The target was an N-acyltransferase from Pontimonas: MNLRWENKALEQCTPGEVLAFSKLRTDVFFLEQHITEEEIDRFDFDPQTRHIWCVEDDRVIGYVRVVHNDEPATEDLGVTTSIGRLVVDAHYRGAGIARGLMTRAIDHVDPSPVVLHAQTYIQDFYASLGFEPFGDVFDEAGIDHVRMIRPARQTPQ

The starting binder was a 122-residue nanobody: QVQLQESGGGLVQAGGSLRLSCAASGRTSSIRIAGWFRQAPGKEREFVAAVFGSGGSTYNADSVKGRFTISRDNAKNTVSLQMNSLKPEDTAVYYCAAFGPAITATEPGEYWGQGTQVTVSS

The two are predicted to dock like this:
Amino acid sequence: MNLRWENKALEQCTPGEVLAFSKLRTDVFFLEQHITEEEIDRFDFDPQTRHIWCVEDDRVIGYVRVVHNDEPATEDLGVTTSIGRLVVDAHYRGAGIARGLMTRAIDHVDPSPVVLHAQTYIQDFYASLGFEPFGDVFDEAGIDHVRMIRPARQTPQ
Amino acid sequence: QVQLQESGGGLVQAGGSLRLSCAASGRTSSIRIAGWFRQAPGKEREFVAAVFGSGGSTYNADSVKGRFTISRDNAKNTVSLQMNSLKPEDTAVYYCAAFGPAITATEPGEYWGQGTQVTVSS
Repeated sequence: MNLRWENKALEQCTPGEVLAFSKLRTDVFFLEQHITEEEIDRFDFDPQTRHIWCVEDDRVIGYVRVVHNDEPATEDLGVTTSIGRLVVDAHYRGAGIARGLMTRAIDHVDPSPVVLHAQTYIQDFYASLGFEPFGDVFDEAGIDHVRMIRPARQTPQ
Repeated sequence: QVQLQESGGGLVQAGGSLRLSCAASGRTSSIRIAGWFRQAPGKEREFVAAVFGSGGSTYNADSVKGRFTISRDNAKNTVSLQMNSLKPEDTAVYYCAAFGPAITATEPGEYWGQGTQVTVSS
């Protein structure tokens, strides 16, 4: 595979790029997973949001975003940075695309802590990237989730 | 279940220091994250600091960065918050909290203490 990776704020994206990664998101979350909750939300319009995606043969095959929320929920331990909307085209799953997206998101946020809401069945994937689960299991879009956090990197004293 | 008991609150002058302690008892082996939160009158509870895993990684809210230090003693099942250079804005009830994954659908993934008052006078 000949993969190209992108990391852009909204203002750096072309309209075609925005449509392409949004189509992937809605194809998977709405059509495949049958989620009925808001997919395109206020954070997609936020200038601080980083849109990270993977292209193969001019086609977006994976996407993740990094969000900065100045008013984080207490349940997220006051962490202002989160990763969400991780999605990979069904034909490219198991090829390391999700890991490539996540490592680029993590590289963008390090050394700061970052949170995510994981579907409970995929916790081991995030754990392999240094995330730890915490708090109660909760329902989001009809699917069980757990909060996970990757702590700040500390420099030895 | 896990029980948390805070101690060390009190009255202190601005610029002073105070050390809060939180003792955990019960089924503490499931705790992955421990931390401190605070709530001033008329405000929502806010995050102060947390310590993660057995490795001791920490995270502080921006408002206390450089002034507060969280630490954990795994042998004593205690979590402490050293508060230096205290300001009147730090006046609040401070709550100890502990977090782990929910083990079963009927067990909580988070536990809270009753709180301890910290008052910083001008």

The site was mostly loops, with some strand. The target's Thr74 and Leu77 met the nanobody's framework, where Phe37 and Phe47 supplied packing and the Arg45 backbone hydrogen-bonded to Thr74. CDR2 covered target residues Gly78, Val79, Pro113, Ile149 and Pro151. CDR3 ran along the target's Pro133 to Asp136, and Ile33 of CDR1 lay against its Phe134.

All structures and binding effects here were computed, and none was measured. Each step edited the parent, meaning the best design up to that point. Edited residues always belong to the binder and are numbered sequentially, without an antibody numbering scheme.

## Step 1: Positions 59, 99 and 108

Once Tyr59→Pro + Phe99→Met + Pro108→Met were made, the predicted interaction was undermined, and the variant could not be placed reliably. Tyr59 had hydrogen-bonded to the target's Gly78 backbone and rested on Val79 and Pro113. Phe99 had covered the target's Leu77 and Phe134, while Pro108 only grazed Asp136. Losing two aromatic rings was a plausible cause, though the edits could not be separated.

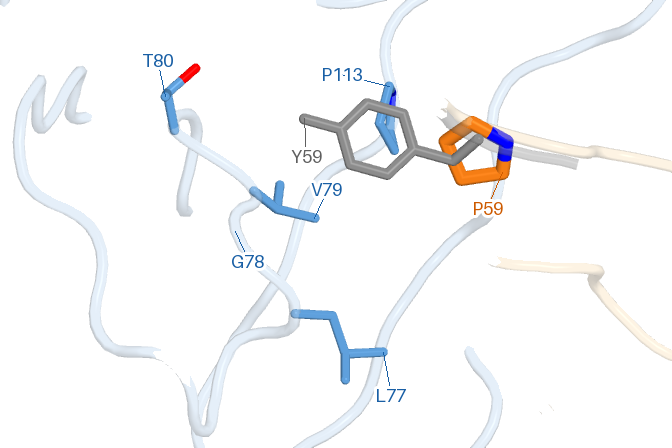
Tyr59→Pro laid onto the parent's pose, with the old side chain gray, the new one orange, and target residues including Gly78, Val79 and Pro113 blue. Throughout, dashed lines are the polar contacts of just the one model drawn; the discussion ignores those that don't recur across predictions.

## Step 2: Positions 33, 57 and 100

Following Ile33→Tyr + Ser57→Asn + Gly100→Arg, predicted binding was reduced, with no trustworthy pose. Ile33 had sat against the target's Phe134 and Ser57 against Pro151, while Gly100 skimmed Phe134 and Gly135. All three replacements were larger, so crowding may have contributed.

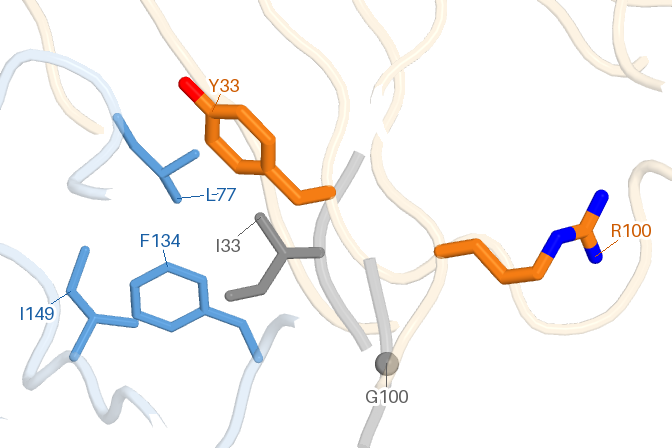
Ile33→Tyr and Gly100→Arg beside the target's Leu77, Phe134 and Ile149.

## Step 3: Position 52

When Phe52→Leu was introduced into the parent, modelled binding declined and the pose became uncertain. The CDR2 phenylalanine had lain across the target's Ile149 and Pro151. Leucine is also hydrophobic, but its smaller surface may have been insufficient in this parent.

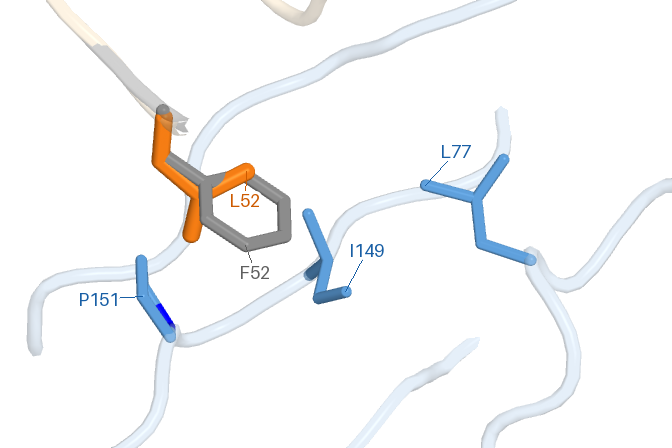
Phe52→Leu laid onto the parent's pose, near the target's Ile149 and Pro151.

## Step 4: Positions 59 and 109

Introduced together, Tyr59→Trp + Gly109→Leu were a predicted setback, leaving no dependable complex. Tryptophan added bulk and lacked the hydroxyl available to Tyr59 for bonding to the target's Gly78. Leucine put a large side chain where the Gly109 backbone had bonded to the target's Asp136. Either could have been responsible.

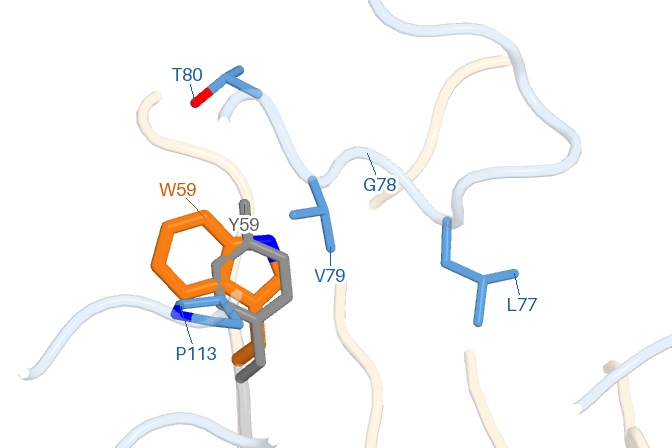
Tyr59→Trp with the target's Gly78, Val79 and Pro113.

## Step 5: Position 101

Pro101→Leu was worth a look, because on its own it impaired predicted binding. Pro101 in CDR3 had rested on the target's Pro133. Leucine may have fitted poorly there or changed the loop's shape, but no reliable pose emerged to settle the question.

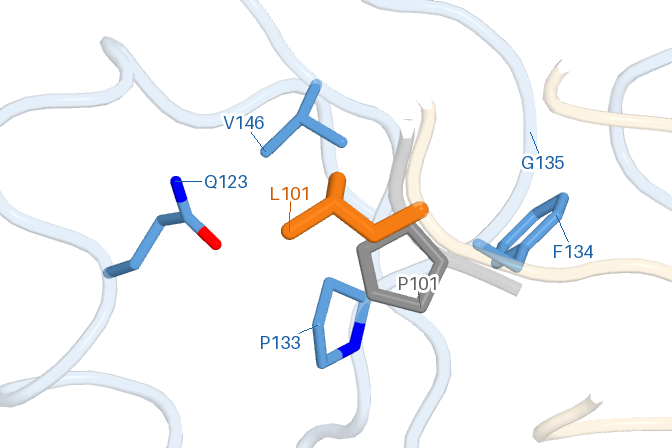
Pro101→Leu near the target's Pro133, Phe134 and Gly135.

## Step 6: Positions 56 and 59

Once Gly56→Tyr + Tyr59→Glu were made, the modelled interaction weakened and its geometry was unresolved. Gly56 had made no consistent target contact, though it may have helped CDR2 turn. Glutamate brought a charge to the spot beside the target's nonpolar Val79 and Pro113, probably a poor match.

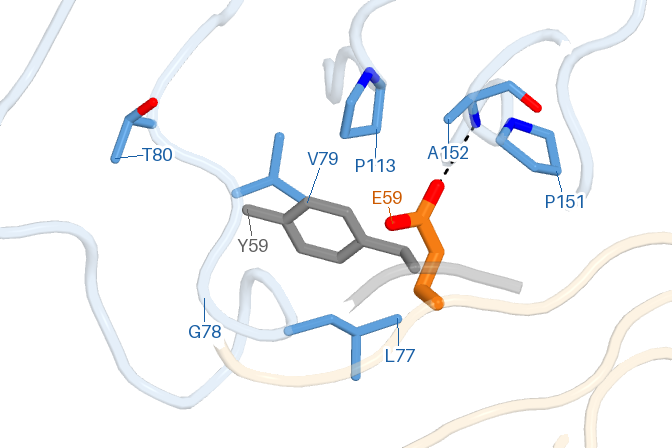
Tyr59→Glu among the target's Gly78, Val79, Pro113 and Pro151.

## Step 7: Position 101

Following Pro101→Ala, predicted binding was enhanced, and this variant became the parent. Alanine kept the contact with the target's Pro133, and the neighbouring binder residue Ala102 gained a backbone-to-backbone hydrogen bond with Gly135. Removing proline's ring probably let CDR3 settle against the target's main chain. Leucine had removed the ring too, so the size of the replacement seemed to matter as well.

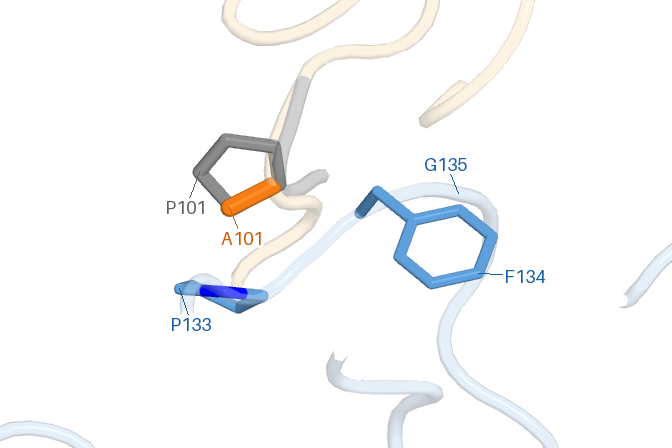
Pro101→Ala alongside the target's Pro133, Phe134 and Gly135.

## Step 8: Positions 57, 105 and 110

When Ser57→Ile + Ala105→Arg + Glu110→Thr entered the parent, predicted binding improved greatly, and all three were carried forward. Ala105 had only brushed the target's Val137, whereas Arg105 lay against it and formed salt bridges with Asp139 and Asp144. Thr110 kept the backbone hydrogen bond to the target's Asp136 while removing the negative charge that Glu110 had held close to it.

Ile57 firmed up a contact with the target's Pro151 that had been marginal in the parent, and the binder's Arg32 came to rest on Pro133. A better charge match to this acidic patch was an attractive explanation, but no edit was tested alone.

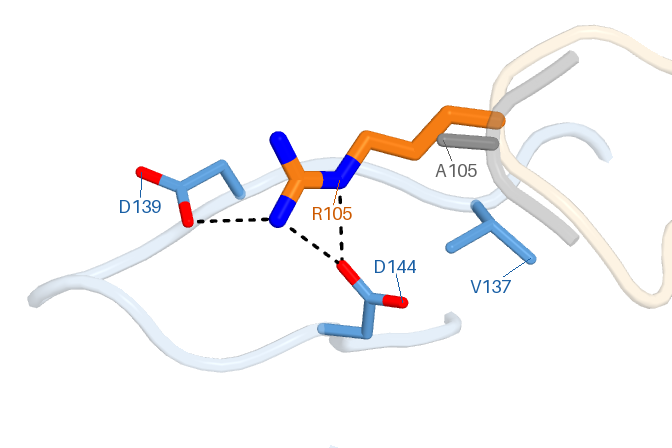
Ala105→Arg with the target's Val137, Asp139 and Asp144.

## Step 9: Position 101

Introduced into this parent, Ala101→Tyr was a setback for computed binding. Tyrosine still touched the target's Pro133 and added packing and a hydrogen bond with Gln123, while the binder's Arg105 picked up Phe138. However, the binder's Arg32 lost its packing with Pro133, as did Ala102 with Asp136. The large ring may have made its new contacts by displacing its neighbours.

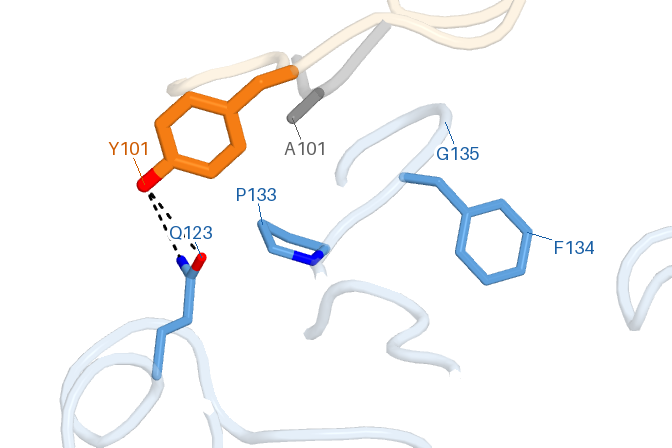
Ala101→Tyr near the target's Gln123 and Pro133.

## Step 10: Positions 52 and 109

Phe52→Gly + Gly109→Ala deserved a look, because together they impaired modelled binding. Gly52 no longer held the target's Ile149 and Pro151, although the binder's Tyr59 now reached Ile149, and Arg32 lost its packing with Pro133. Ala109 kept the backbone bond to the target's Asp136 and added contact with Gly135, which made the missing ring the likelier cause.

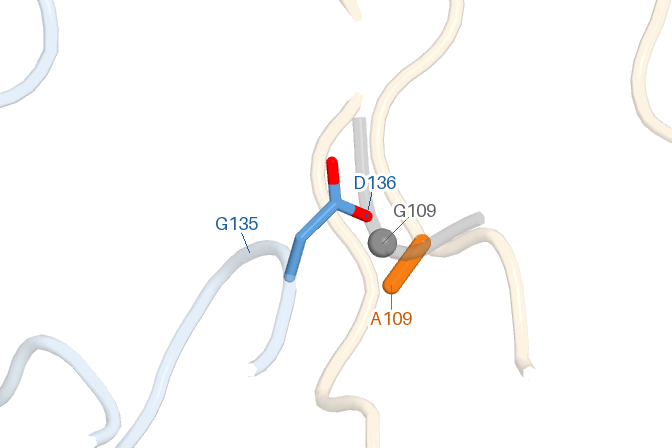
Gly109→Ala beside the target's Gly135 and Asp136.

## Step 11: Positions 59 and 100

Once Tyr59→Met + Gly100→Thr were made, the predicted interaction was strengthened, giving a new parent. Met59 gave up tyrosine's contacts with the target's Gly78 and Val79, kept Pro113 and gained Ile149. Thr100 retained the main-chain hydrogen bond that Gly100 had by then formed with the target's Gly135. Flexible methionine may have suited the nonpolar surface, and threonine may have steadied CDR3, but their shares were unknown.

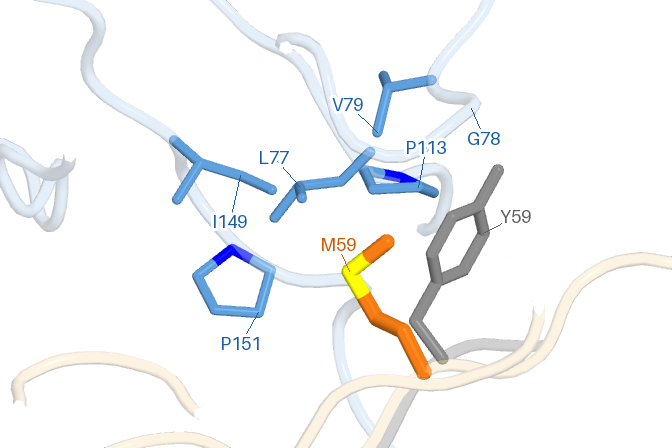
Tyr59→Met with the target's Gly78, Val79, Pro113 and Ile149.

## Step 12: Positions 33, 99 and 105

Following Ile33→Val + Phe99→Arg + Arg105→Ile, predicted binding was sharply reduced, and no credible pose remained. Ile33 and Phe99 had both covered the target's Leu77 and Phe134. The edits shortened one, charged the other, and removed the side chain that paired with the target's Asp139 and Asp144. Two parts of the interface were probably damaged at once.

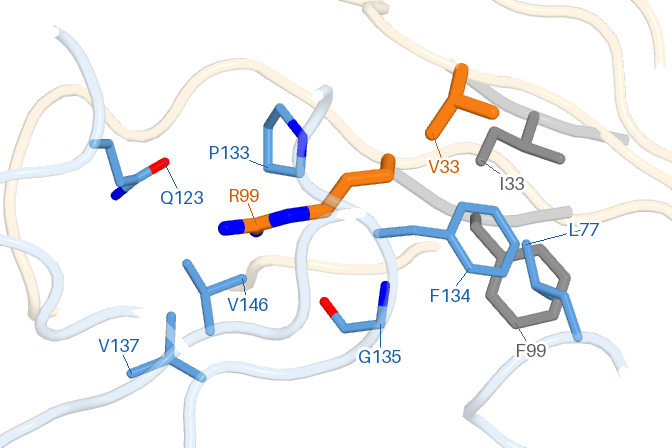
Phe99→Arg and Ile33→Val around the target's Leu77, Phe134 and Gly135.

## Step 13: Position 52

When Phe52→Leu was introduced into this later parent, modelled binding held about steady, and the edit was not kept. Leucine maintained contact with the target's Ile149 and Pro151, though the binder's Met59 slipped off Pro113. The same edit had hurt in step 3, so the interactions gained since then may have made the ring less necessary.

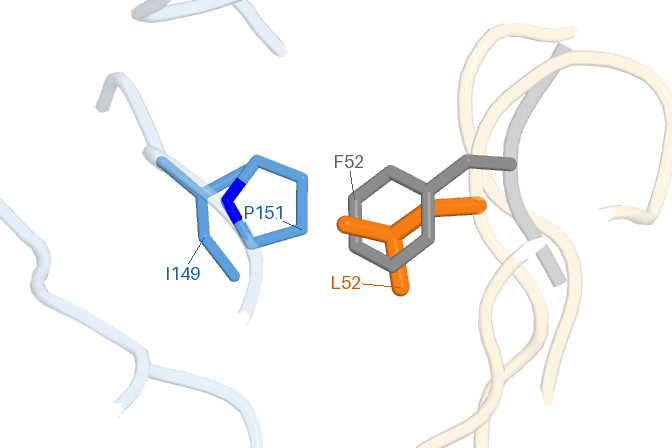
Phe52→Leu against the target's Ile149 and Pro151.

## Step 14: Positions 32 and 99

Introduced as a pair, Arg32→Gln + Phe99→Leu were a setback for predicted binding. Arg32 in CDR1 had only grazed the target's Pro133 in this parent, and glutamine stayed similarly peripheral, near Glu132 and Pro133. Leu99 kept the target's Leu77 and Phe134 but lost Gly135. Reduced coverage at 99 was a plausible cause, although the lost charge at 32 could also have mattered.

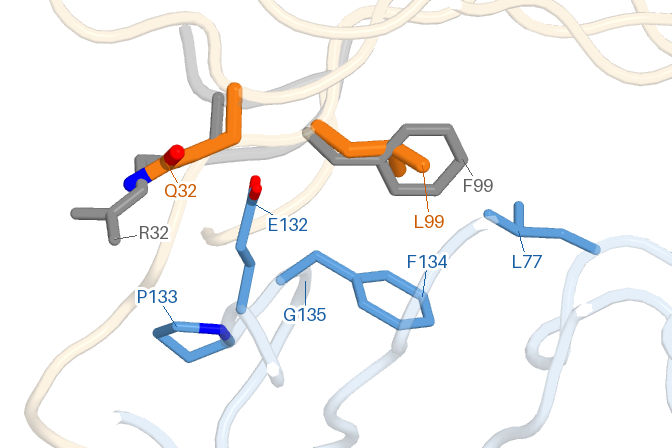
Phe99→Leu and Arg32→Gln near the target's Leu77, Pro133, Phe134 and Gly135.

## Step 15: Positions 59 and 99

Met59→Tyr + Phe99→Val merited a look, because they severely impaired computed binding and left the pose undetermined. Tyrosine replaced the methionine lying on the target's Pro113 and Ile149, but earlier parents had accommodated it. Suspicion therefore fell mainly on valine, probably too short to span the target's Leu77, Phe134 and Gly135.

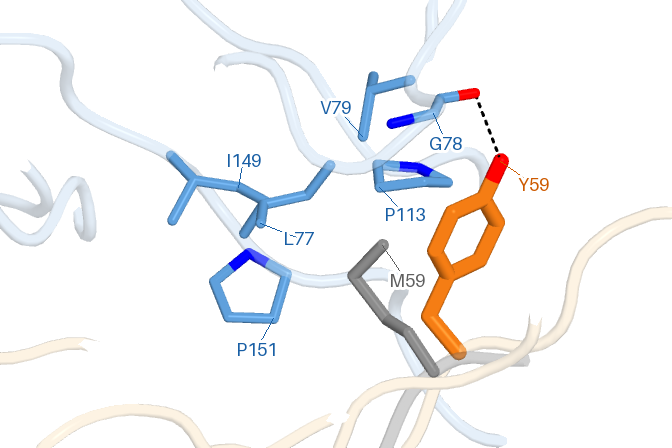
Met59→Tyr with the target's Gly78, Val79, Pro113 and Ile149.

## Step 16: Positions 99, 100 and 102

Once Phe99→Asn + Thr100→Arg + Ala102→Ser were made, the predicted interaction was badly undermined, with no convincing complex. Asparagine put a small polar group where the ring had met the target's Leu77 and Phe134. Thr100 and Ala102 had both bonded to the target's Gly135 through their backbones, so changing them may also have shifted that pairing.

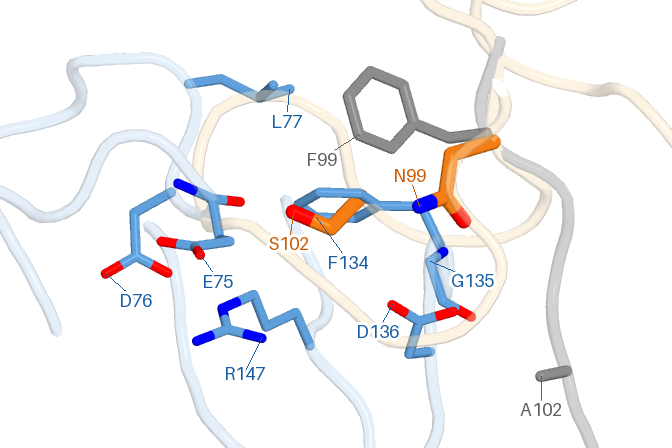
Phe99→Asn and Ala102→Ser laid onto the parent's pose, near the target's Leu77, Phe134, Gly135 and Asp136.

## Step 17: Position 101

Following Ala101→Val, predicted binding was essentially unaltered, and the parent kept alanine. Valine rested on the target's Pro133 just as alanine had. Set beside the leucine and tyrosine results, this suggested room for a compact side chain, with nothing gained from extra bulk.

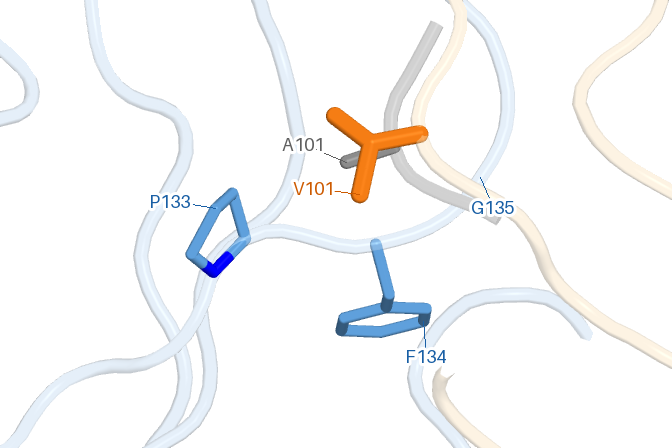
Ala101→Val beside the target's Pro133, Phe134 and Gly135.

## Step 18: Positions 104, 105 and 109

When Thr104→Phe + Arg105→Lys + Gly109→Tyr were introduced, modelled binding declined steeply and the binder had no reliable placement. Thr104 had only skimmed the target's Val137, while the Gly109 backbone had bonded to Asp136. Lysine kept the positive charge but may have bridged the target's Asp139 and Asp144 less well than arginine's broad guanidinium group. The two new rings could equally have crowded the loop.

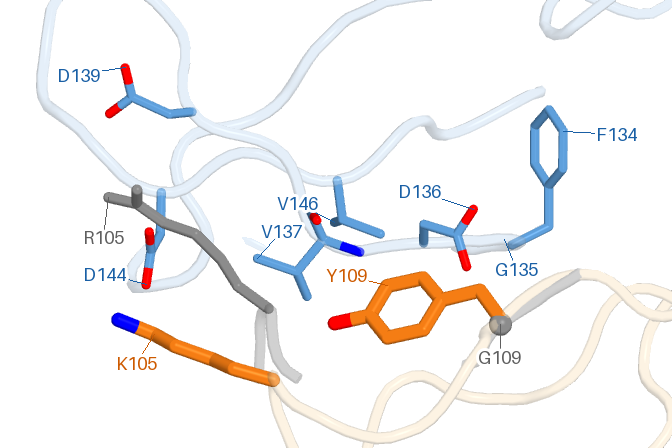
Arg105→Lys and Gly109→Tyr laid onto the parent's pose, near the target's Asp136, Asp139 and Asp144.

## The resulting design

The best design overall came from step 11: QVQLQESGGGLVQAGGSLRLSCAASGRTSSIRIAGWFRQAPGKEREFVAAVFGSGGITMNADSVKGRFTISRDNAKNTVSLQMNSLKPEDTAVYYCAAFTAAITRTEPGTYWGQGTQVTVSS

It carried Ser57→Ile + Tyr59→Met + Gly100→Thr + Pro101→Ala + Ala105→Arg + Glu110→Thr. Its interface was modelled with confidence, and it was predicted to bind far better than the starting nanobody.

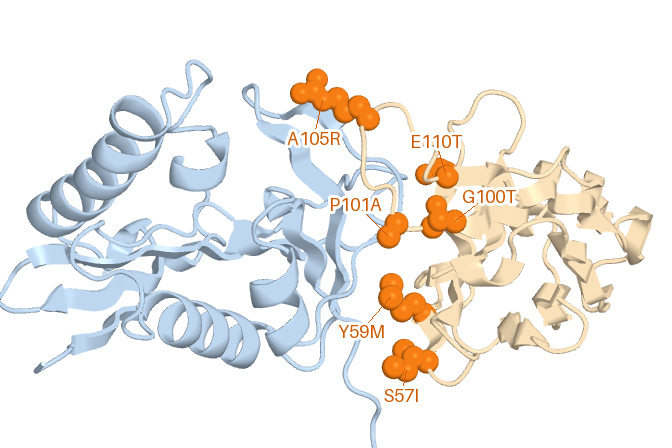
The whole final complex, with the target pale blue, the binder pale orange and the changed side chains as orange spheres.

## What this target wants

The predictions favored hydrophobic cover over two patches. Binder residues Ile33, Phe37, Phe47 and Phe99 gathered around the target's Leu77, with Ile33 and Phe99 also covering Phe134. Every variant that replaced Phe99 did worse, though each carried other edits. Binder residues Phe52, Ile57 and Met59 covered the target's Pro113, Ile149 and Pro151. Leucine could stand in at 52, but only in the later parent.

Along the target's Pro133 to Asp136, the models favored a close-lying CDR3, with alanine or valine at 101, backbone bonds from 100 and 102 to Gly135, and bonds from 109 and 110 to Asp136. The acidic patch appeared to suit neutral threonine at 110 and arginine at 105, paired with the target's Asp139 and Asp144.

The predictions argued most directly against proline, leucine or tyrosine at binder position 101. On the weaker evidence of combined edits, they also disfavored arginine at 100, bulky residues at 109, a negative charge beside the target's Asp136, and small or polar replacements for the side chains covering the two hydrophobic patches.